A patch that mixes oily side chains with acidic ones poses an awkward chemical problem: a binder has to cover the first without stranding the second away from water. This site, on a RelE/ParE family toxin of a type II toxin-antitoxin system from Nitriliruptoria, is such a patch, and most of it is helical. The binder was a 112-residue nanobody. All structures and binding effects here were computed, not measured, and may be mistaken.

Target sequence: MSARFTVEWTQTAVDDLLSIIDDVVDRDGTEAAERLYGQITNVVAGLETMPFPCRVVPELEAEGIDGYRELVVGPYRLMFAVRGAAVVLLAVLDGRRDLSELLIDRALRERD

Starting nanobody: EVQLVESGGGLVQAGGSLRLSCVASGITSSGYIMAWYRQPPGNERDWVATIKFDRTDYADSVKGRFTVSRDNAKNTLYLQMNSLEPEDTATYYCWDKLIQIWGQGTLVTVSS

Here is the predicted structure of the unmutated complex.
Amino acid sequence: MSARFTVEWTQTAVDDLLSIIDDVVDRDGTEAAERLYGQITNVVAGLETMPFPCRVVPELEAEGIDGYRELVVGPYRLMFAVRGAAVVLLAVLDGRRDLSELLIDRALRERD
Amino acid sequence: EVQLVESGGGLVQAGGSLRLSCVASGITSSGYIMAWYRQPPGNERDWVATIKFDRTDYADSVKGRFTVSRDNAKNTLYLQMNSLEPEDTATYYCWDKLIQIWGQGTLVTVSS
């Protein structure tokens, strides 16, 4: 029997996703945007049962900041933390860019 | 915290019109999948209309009379209700699929 977690979206993670989807609508049209929206939201929903096989965020591990994991969907990196029975989604970011400062900032703000 | 706040309800004569608003606060972009529901006095919550990206869909009882729309610049979902009938009397709620939250509701009373 697998453990069940409640997945929670932070305000900043919601803004991340919606900004990405806005850009995809503008660049690639509504059908492509809807597919990406579905891919990301379906993968995130899967964290209800399987959050721990996901790798740790390497940029944070390198700084000695532990407790943060990620999923990858295409070029996007989805950072989350497990807090009790909750999986807290903290970021949805374009992984083709250098994200070290942003990932660190998100982790430090979550701990506050 | 992300919140949905409905407004625009009130008392109106049969045949009249109202425009309901739903404002999302705590995020900077509009949701892409949102809906209106209503709860008549003493009854269950019924689906009214959905907006999904650039598509809209309506319950048969309101088709041709109600229009759902979204203003991304104002981060606001609207429900334009025309040719109102006494059976439209209900508390109207907006709902966002991504965050899975409801607003507090706005009461619409249609007098004969």

Numbering runs sequentially along each chain, not by an antibody scheme. Substitutions were always in the binder, and each trial began from the best design so far, the parent sequence.

## Trial 1: D54→H and L98→Y

D54 in CDR2 rested on the target's T30, while L98 in CDR3 sat among the target's W9, V14, L17 and Y37. With both substitutions installed, the nanobody was predicted to be a far inferior binder. It could not be placed reliably on the target. Tyrosine may have been too bulky for leucine's niche, but either change could have been responsible.

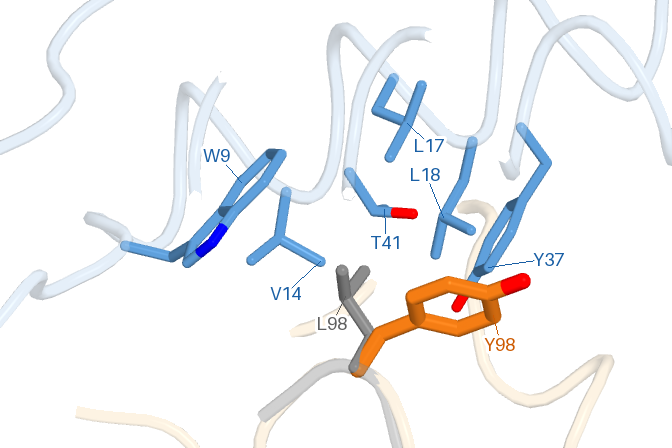
L98→Y laid onto the earlier pose near the target's W9, V14, L17 and Y37, with the old side chain gray, the new one orange and target residues blue. These views use one predicted model apiece and draw its polar contacts as dashes; the discussion ignores those that don't recur across predictions.

## Trial 2: R55→H and I99→V

R55 in CDR2 formed a salt bridge with the target's E34, and I99 in CDR3 grazed the target's V14. The model expected binding to hold, and the parent sequence stayed. H55 only brushed E34, and V99 still grazed V14. The exposed salt bridge apparently contributed little.

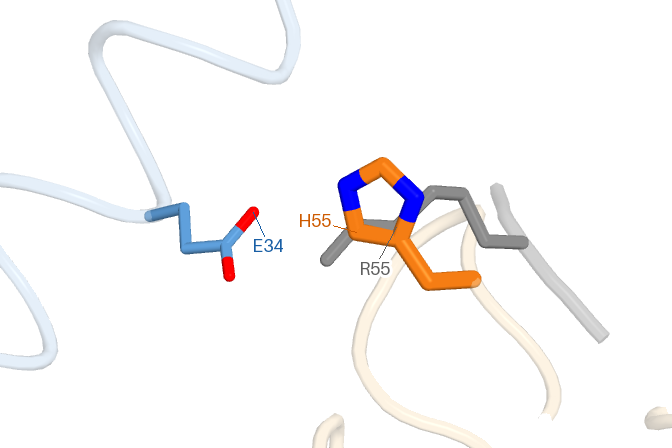
R55→H beside the target's E34.

## Trial 3: S29→H and I33→D

In CDR1, S29 touched the target's L18 and hydrogen-bonded to its D22, while I33 leaned on the target's Y37. Predicted engagement intensified, and this variant became the parent sequence.

H29 kept the hydrogen bond and lay across L18, S19 and D22, whereas D33 hardly reached Y37. Elsewhere, the binder's I99 settled onto the target's V14, and its K52 lost a salt bridge to E34. Histidine's broader coverage is a plausible explanation, though neither substitution was tested alone.

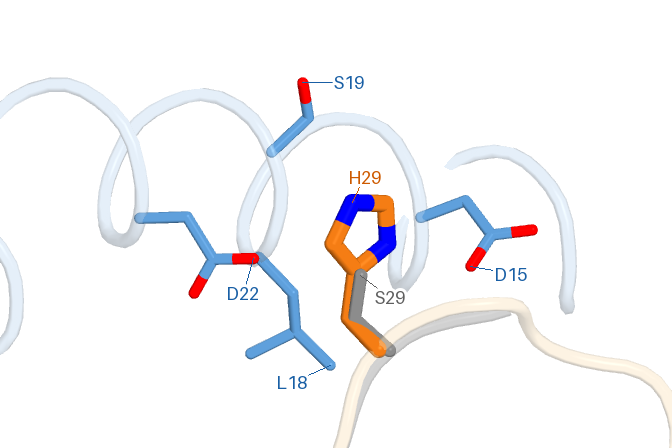
S29→H with the target's D15, L18, S19 and D22.

## Trial 4: Y32→L

Y32 in CDR1 covered the target's L18, I21 and V25 and hydrogen-bonded to its D22. With leucine installed, the design was computed to be a much poorer binder.

L32 touched the target's Y37 instead, and the binder's V2, G26 and T28 lost their holds on the target's Q11 and D15. Tyrosine probably suited this spot because it offers both a ring for the oily residues and a hydroxyl for the acid.

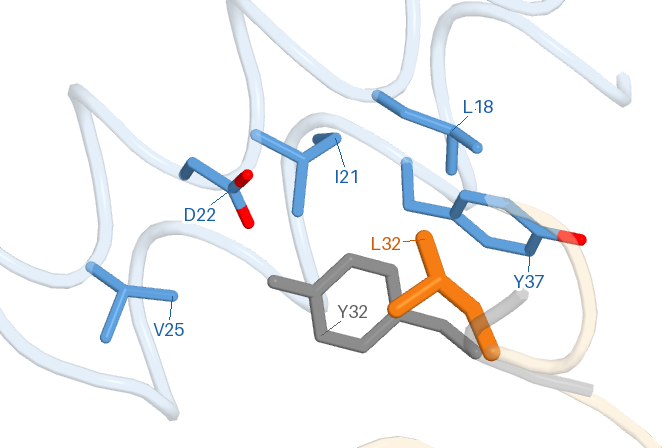
Y32→L among the target's L18, I21, D22, V25 and Y37.

## Trial 5: Y32→R and K52→T

Y32 spanned the target's L18, I21, D22 and V25, while K52 in CDR2 now only skimmed E34. The model expected binding to fall sharply and found no dependable arrangement for the complex. Since K52 had so little contact, the missing ring was the likelier cause.

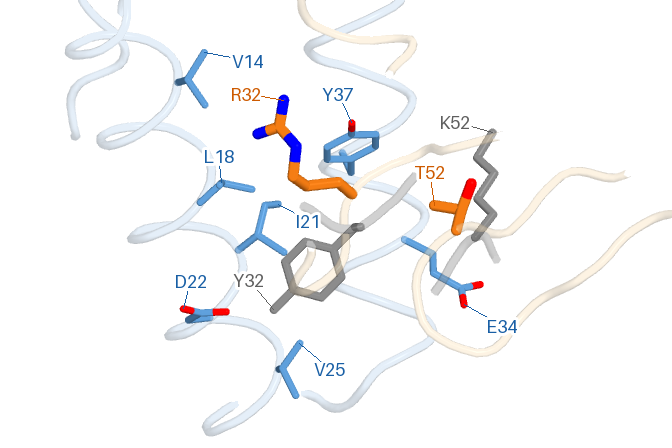
Y32→R and K52→T with the target's L18, I21, D22, V25, E34 and Y37.

## Trial 6: R55→K

The binder's R55 still paired with the target's E34. Predicted engagement persisted essentially unchanged, and the parent sequence was retained. Lysine made the same salt bridge, so arginine's particular shape seemed unimportant.

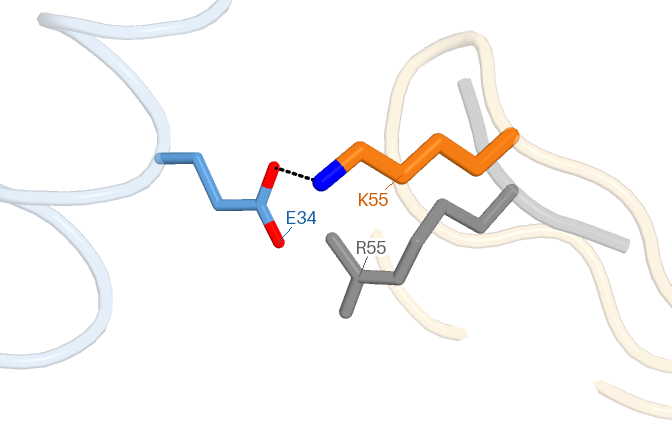
R55→K opposite the target's E34.

## Trial 7: G26→Y and T28→D

These CDR1 residues made backbone hydrogen bonds, G26 to the target's Q11 and T28 to its D15. With the pair replaced, the nanobody was predicted to be an inferior binder.

Y26 kept its bond, but D28 had no lasting contact. The binder's H29 also left S19, and its I99 left V14. Repulsion between D28 and the target's D15 would make sense, although the tyrosine may have contributed.

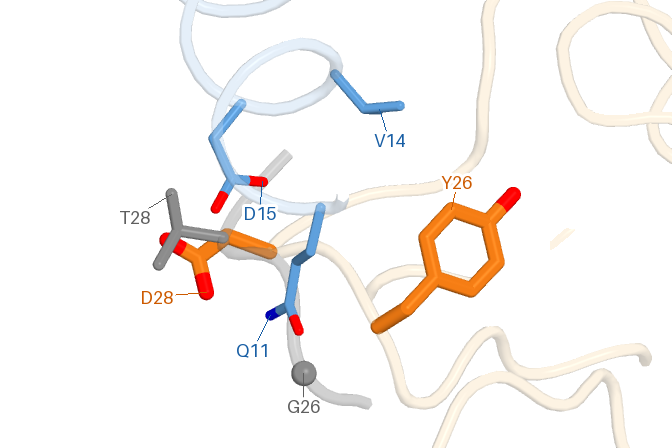
G26→Y and T28→D near the target's Q11, V14 and D15.

## Trial 8: S30→K and Y32→E

S30 in CDR1 lightly touched the target's L18, near where Y32 bonded to D22 and covered L18, I21 and V25. The model expected a steep fall in binding and could not settle on a pose. Glutamate would remove the ring and bring a negative charge toward D22, a likely double penalty. The lysine's effect could not be separated.

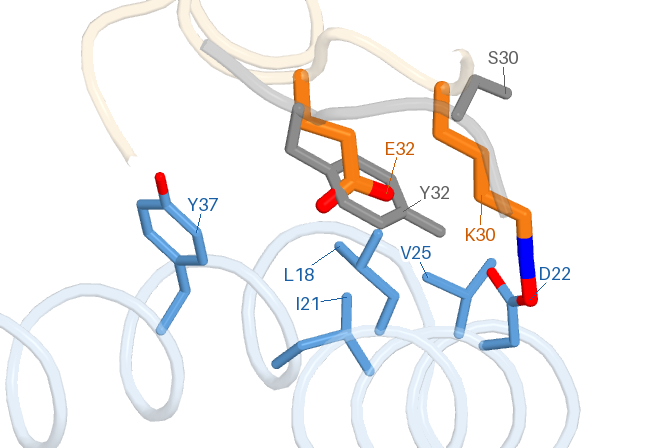
Y32→E and S30→K with the target's L18, I21, D22, V25 and Y37.

## Trial 9: D54→H

This time the binder's D54, resting on the target's T30, was changed alone. Modelled engagement waned. H54 still met T30, while the binder's D33 gained contact with Y37 and its I99 lost V14. These shifts do not clearly explain the decline. It was milder than in trial 1, hinting that L98→Y had added to that loss, though the parent sequences differed.

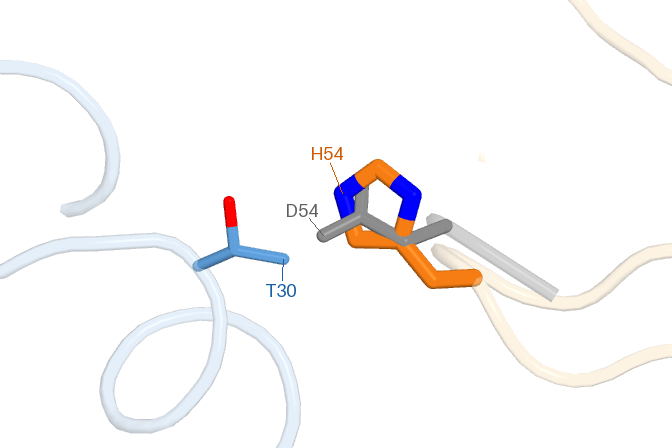
D54→H next to the target's T30.

## Trial 10: I99→R

The binder's I99 lay against the target's V14. With arginine installed, the design was predicted to be a superior binder, and it became the parent sequence.

R99 kept the V14 contact and the binder's L98 gained L18, although G26 and T28 lost their backbone bonds to the target. Arginine's long stem can cover a hydrophobic residue while its tip stays in water. Its charge may also have suited the nearby target residue D15, though no salt bridge appeared at this stage.

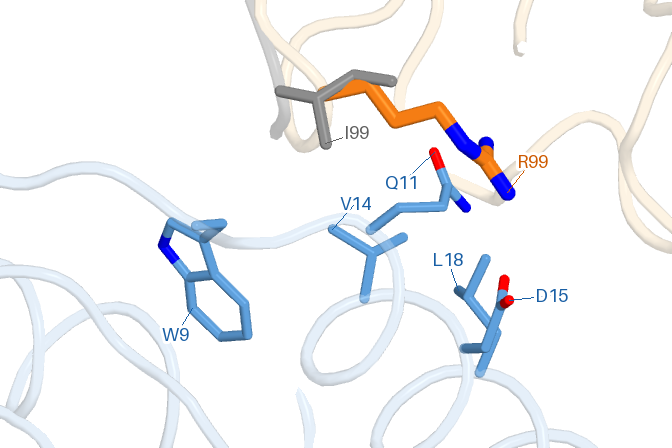
I99→R with the target's W9, Q11, V14, D15 and L18.

## Trial 11: Y32→R and L98→F

Y32 held its place over the target's L18, I21, D22 and V25, and L98 contacted W9, V14, L17 and L18. For this pair, the model expected binding to fall.

R32 formed a salt bridge with D22 but gave up the hydrophobic contacts, and F98 kept all its neighbors except L18. A new charge pair apparently could not repay the coverage lost at the two positions.

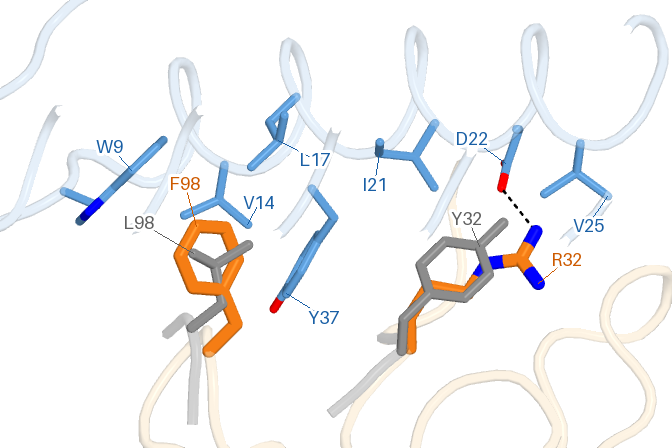
L98→F and Y32→R with the target's W9, V14, L17, I21, D22 and V25.

## Trial 12: F53→Y and R99→I

F53 in CDR2 nestled among the target's I21, T30, A33, E34 and Y37, while R99 covered V14. Predicted engagement waned dramatically, leaving no trustworthy pose. Restoring isoleucine undid the previous gain, and tyrosine may have compounded that by pushing a hydroxyl into a snug space.

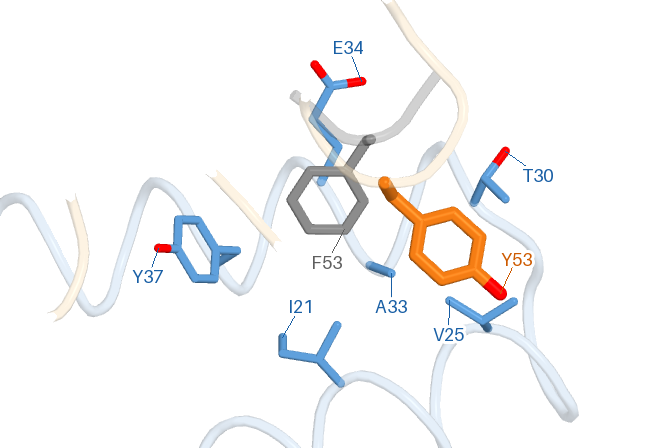
F53→Y among the target's I21, T30, A33, E34 and Y37.

## Trial 13: D54→P and R99→K

The binder's D54 touched the target's T30, and its R99 touched V14. With proline and lysine installed, it was computed to be a far weaker binder, with no convincing placement. Proline could have distorted the CDR2 turn, so this trial did not show whether lysine can stand in for R99.

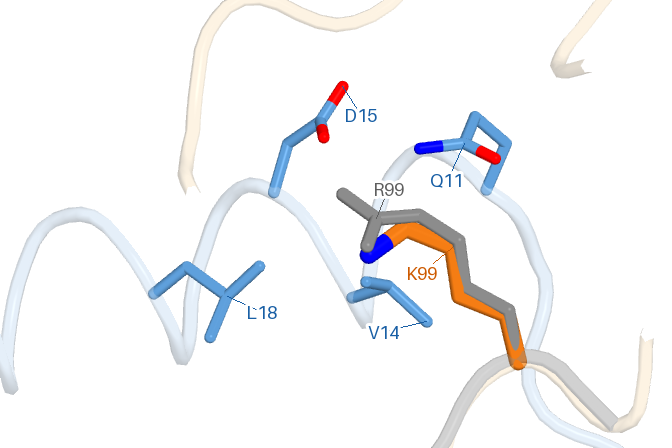
R99→K laid onto the earlier pose, near the target's Q11, V14, D15 and L18.

## Trial 14: I27→A and L98→Y

I27 in CDR1 no longer had a stable target contact, whereas L98 met the target's W9, V14, L17 and L18. The model expected binding to drop heavily.

A27 stayed out of contact. Y98 kept W9 but traded the other three for Y37 and T41, and the binder's D54 lost T30. The ring seemingly did not fit where leucine had, although the alanine might also have loosened CDR1.

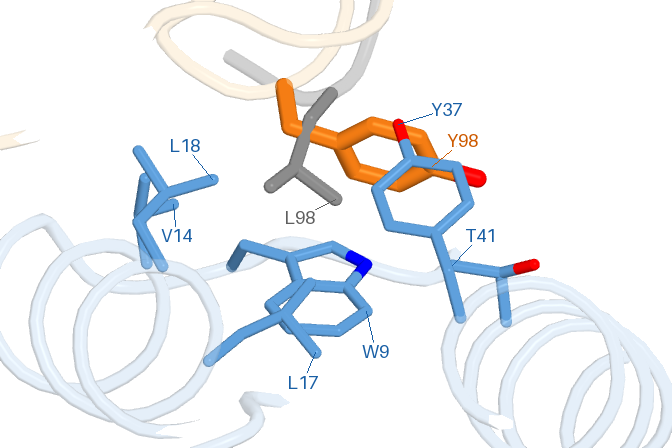
L98→Y with the target's W9, V14, L17, L18, Y37 and T41.

## Trial 15: F53→L and R99→L

F53 reached from the target's I21 and Y37 to T30, A33 and E34, and R99 lay on V14. Computed engagement by the double leucine variant was greatly diminished.

L53 lost I21 and Y37, while L99 kept V14. The binder's Y32 shifted from V25 to Y37, L98 lost L18, and G26 regained its bond to Q11. Leucine was probably too small to replace the F53 ring, and removing R99's charge may have hurt too.

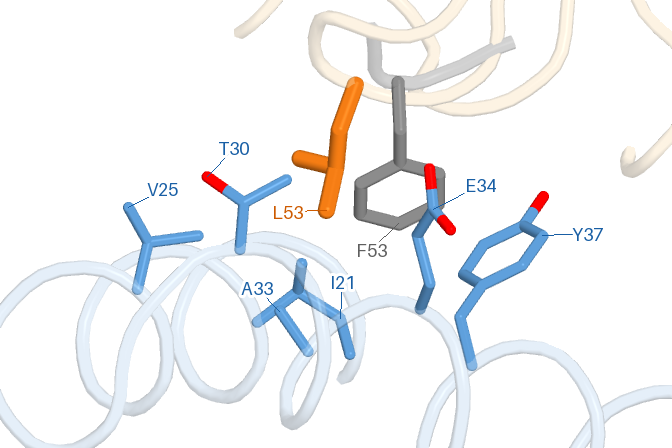
F53→L among the target's I21, V25, T30, A33, E34 and Y37.

## Trial 16: G31→L and K52→F

G31 in CDR1 made no consistent target contact, and K52 scarcely met the target's E34. With both substitutions installed, the nanobody was predicted to be a better binder, and it became the parent sequence.

L31 remained off the target, but F52 lay against E34 and Y37. Hydrogen bonding to the target's D22 passed from the binder's H29 to S30. Y32 pressed closer to D22 but left L18, and L98 left L17. The new ring may have added useful surface, or replacing a flexible glycine may have reshaped CDR1.

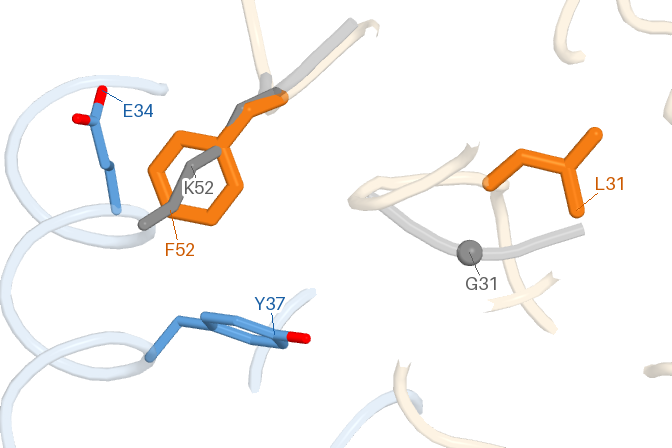
K52→F and G31→L with the target's E34 and Y37.

## Trial 17: F52→Y and F53→Y

Both binder rings contacted the target's E34 and Y37, with F53 also reaching I21, T30 and A33. The model expected binding to plunge and could not position the variant with confidence. Burying a hydroxyl without a partner is costly, which could explain both this result and trial 12, though F53→Y was never tested alone.

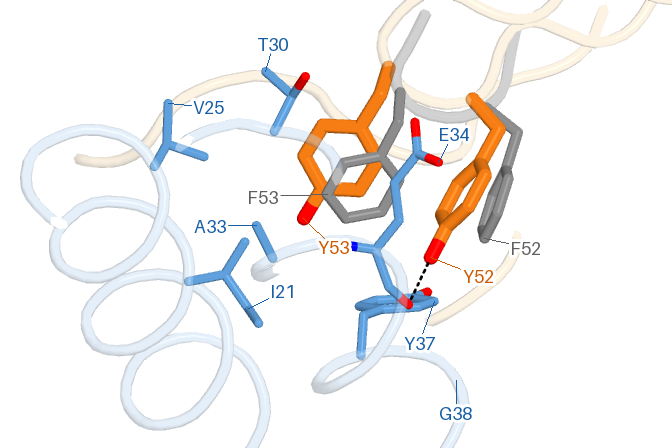
F53→Y and F52→Y with the target's I21, T30, A33, E34 and Y37.

## Trial 18: S30→A and D54→G

The binder's S30 bonded to the target's D22 through both backbone and side chain, and D54 rested on T30. Predicted engagement stayed about the same, so the parent sequence stood. A30 kept the backbone bond, and G54 only grazed T30. Neither original side chain appeared essential.

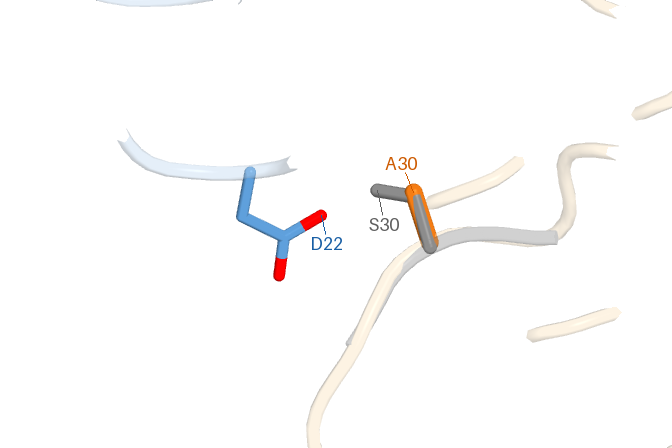
S30→A beside the target's D22.

## What this target wants

The best design came from trial 16 and carried S29→H, G31→L, I33→D, K52→F and I99→R. It was predicted to bind far better than the start, with moderate confidence in its interface. In that model, the binder's D33 hydrogen-bonded to the target's Y37, and R99 added a hydrogen bond to Q11 and a salt bridge to D15.

Final nanobody: EVQLVESGGGLVQAGGSLRLSCVASGITHSLYDMAWYRQPPGNERDWVATIFFDRTDYADSVKGRFTVSRDNAKNTLYLQMNSLEPEDTATYYCWDKLRQIWGQGTLVTVSS

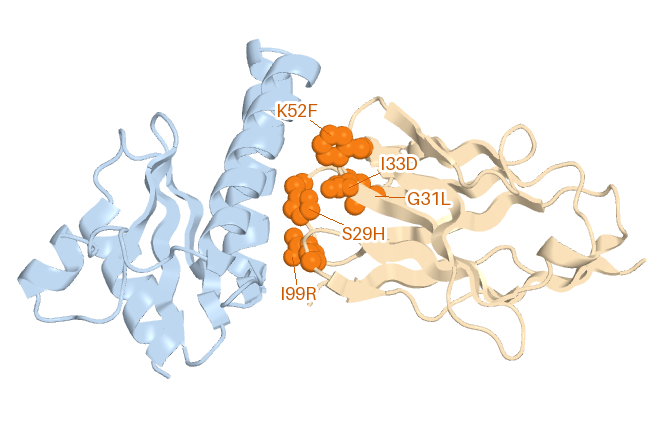
The final complex, with the target pale blue, the binder pale orange and side chains that differ from the start as orange spheres.

The predictions favored three anchors on the binder: tyrosine at 32 to cover the target's I21 and V25 while bonding to D22, phenylalanine at 53 between I21, A33 and Y37, and leucine at 98 against W9, V14 and L18. The case for the last two rested on paired substitutions. Arginine at 99 was favored on its own, while H29 and F52 each arrived with a partner. Position 55 accepted lysine or histidine, and 30 and 54 tolerated smaller residues.

The predictions argued against histidine at 54 and against losing the ring at 32, even for a salt bridge. Less certainly, they disfavored aromatics at 98, a hydroxyl or a smaller side chain at 53, proline at 54, and new acids facing the target's D15 or D22. Overall, they favored closely fitted hydrophobic contacts, with polar groups placed to meet the acids alongside.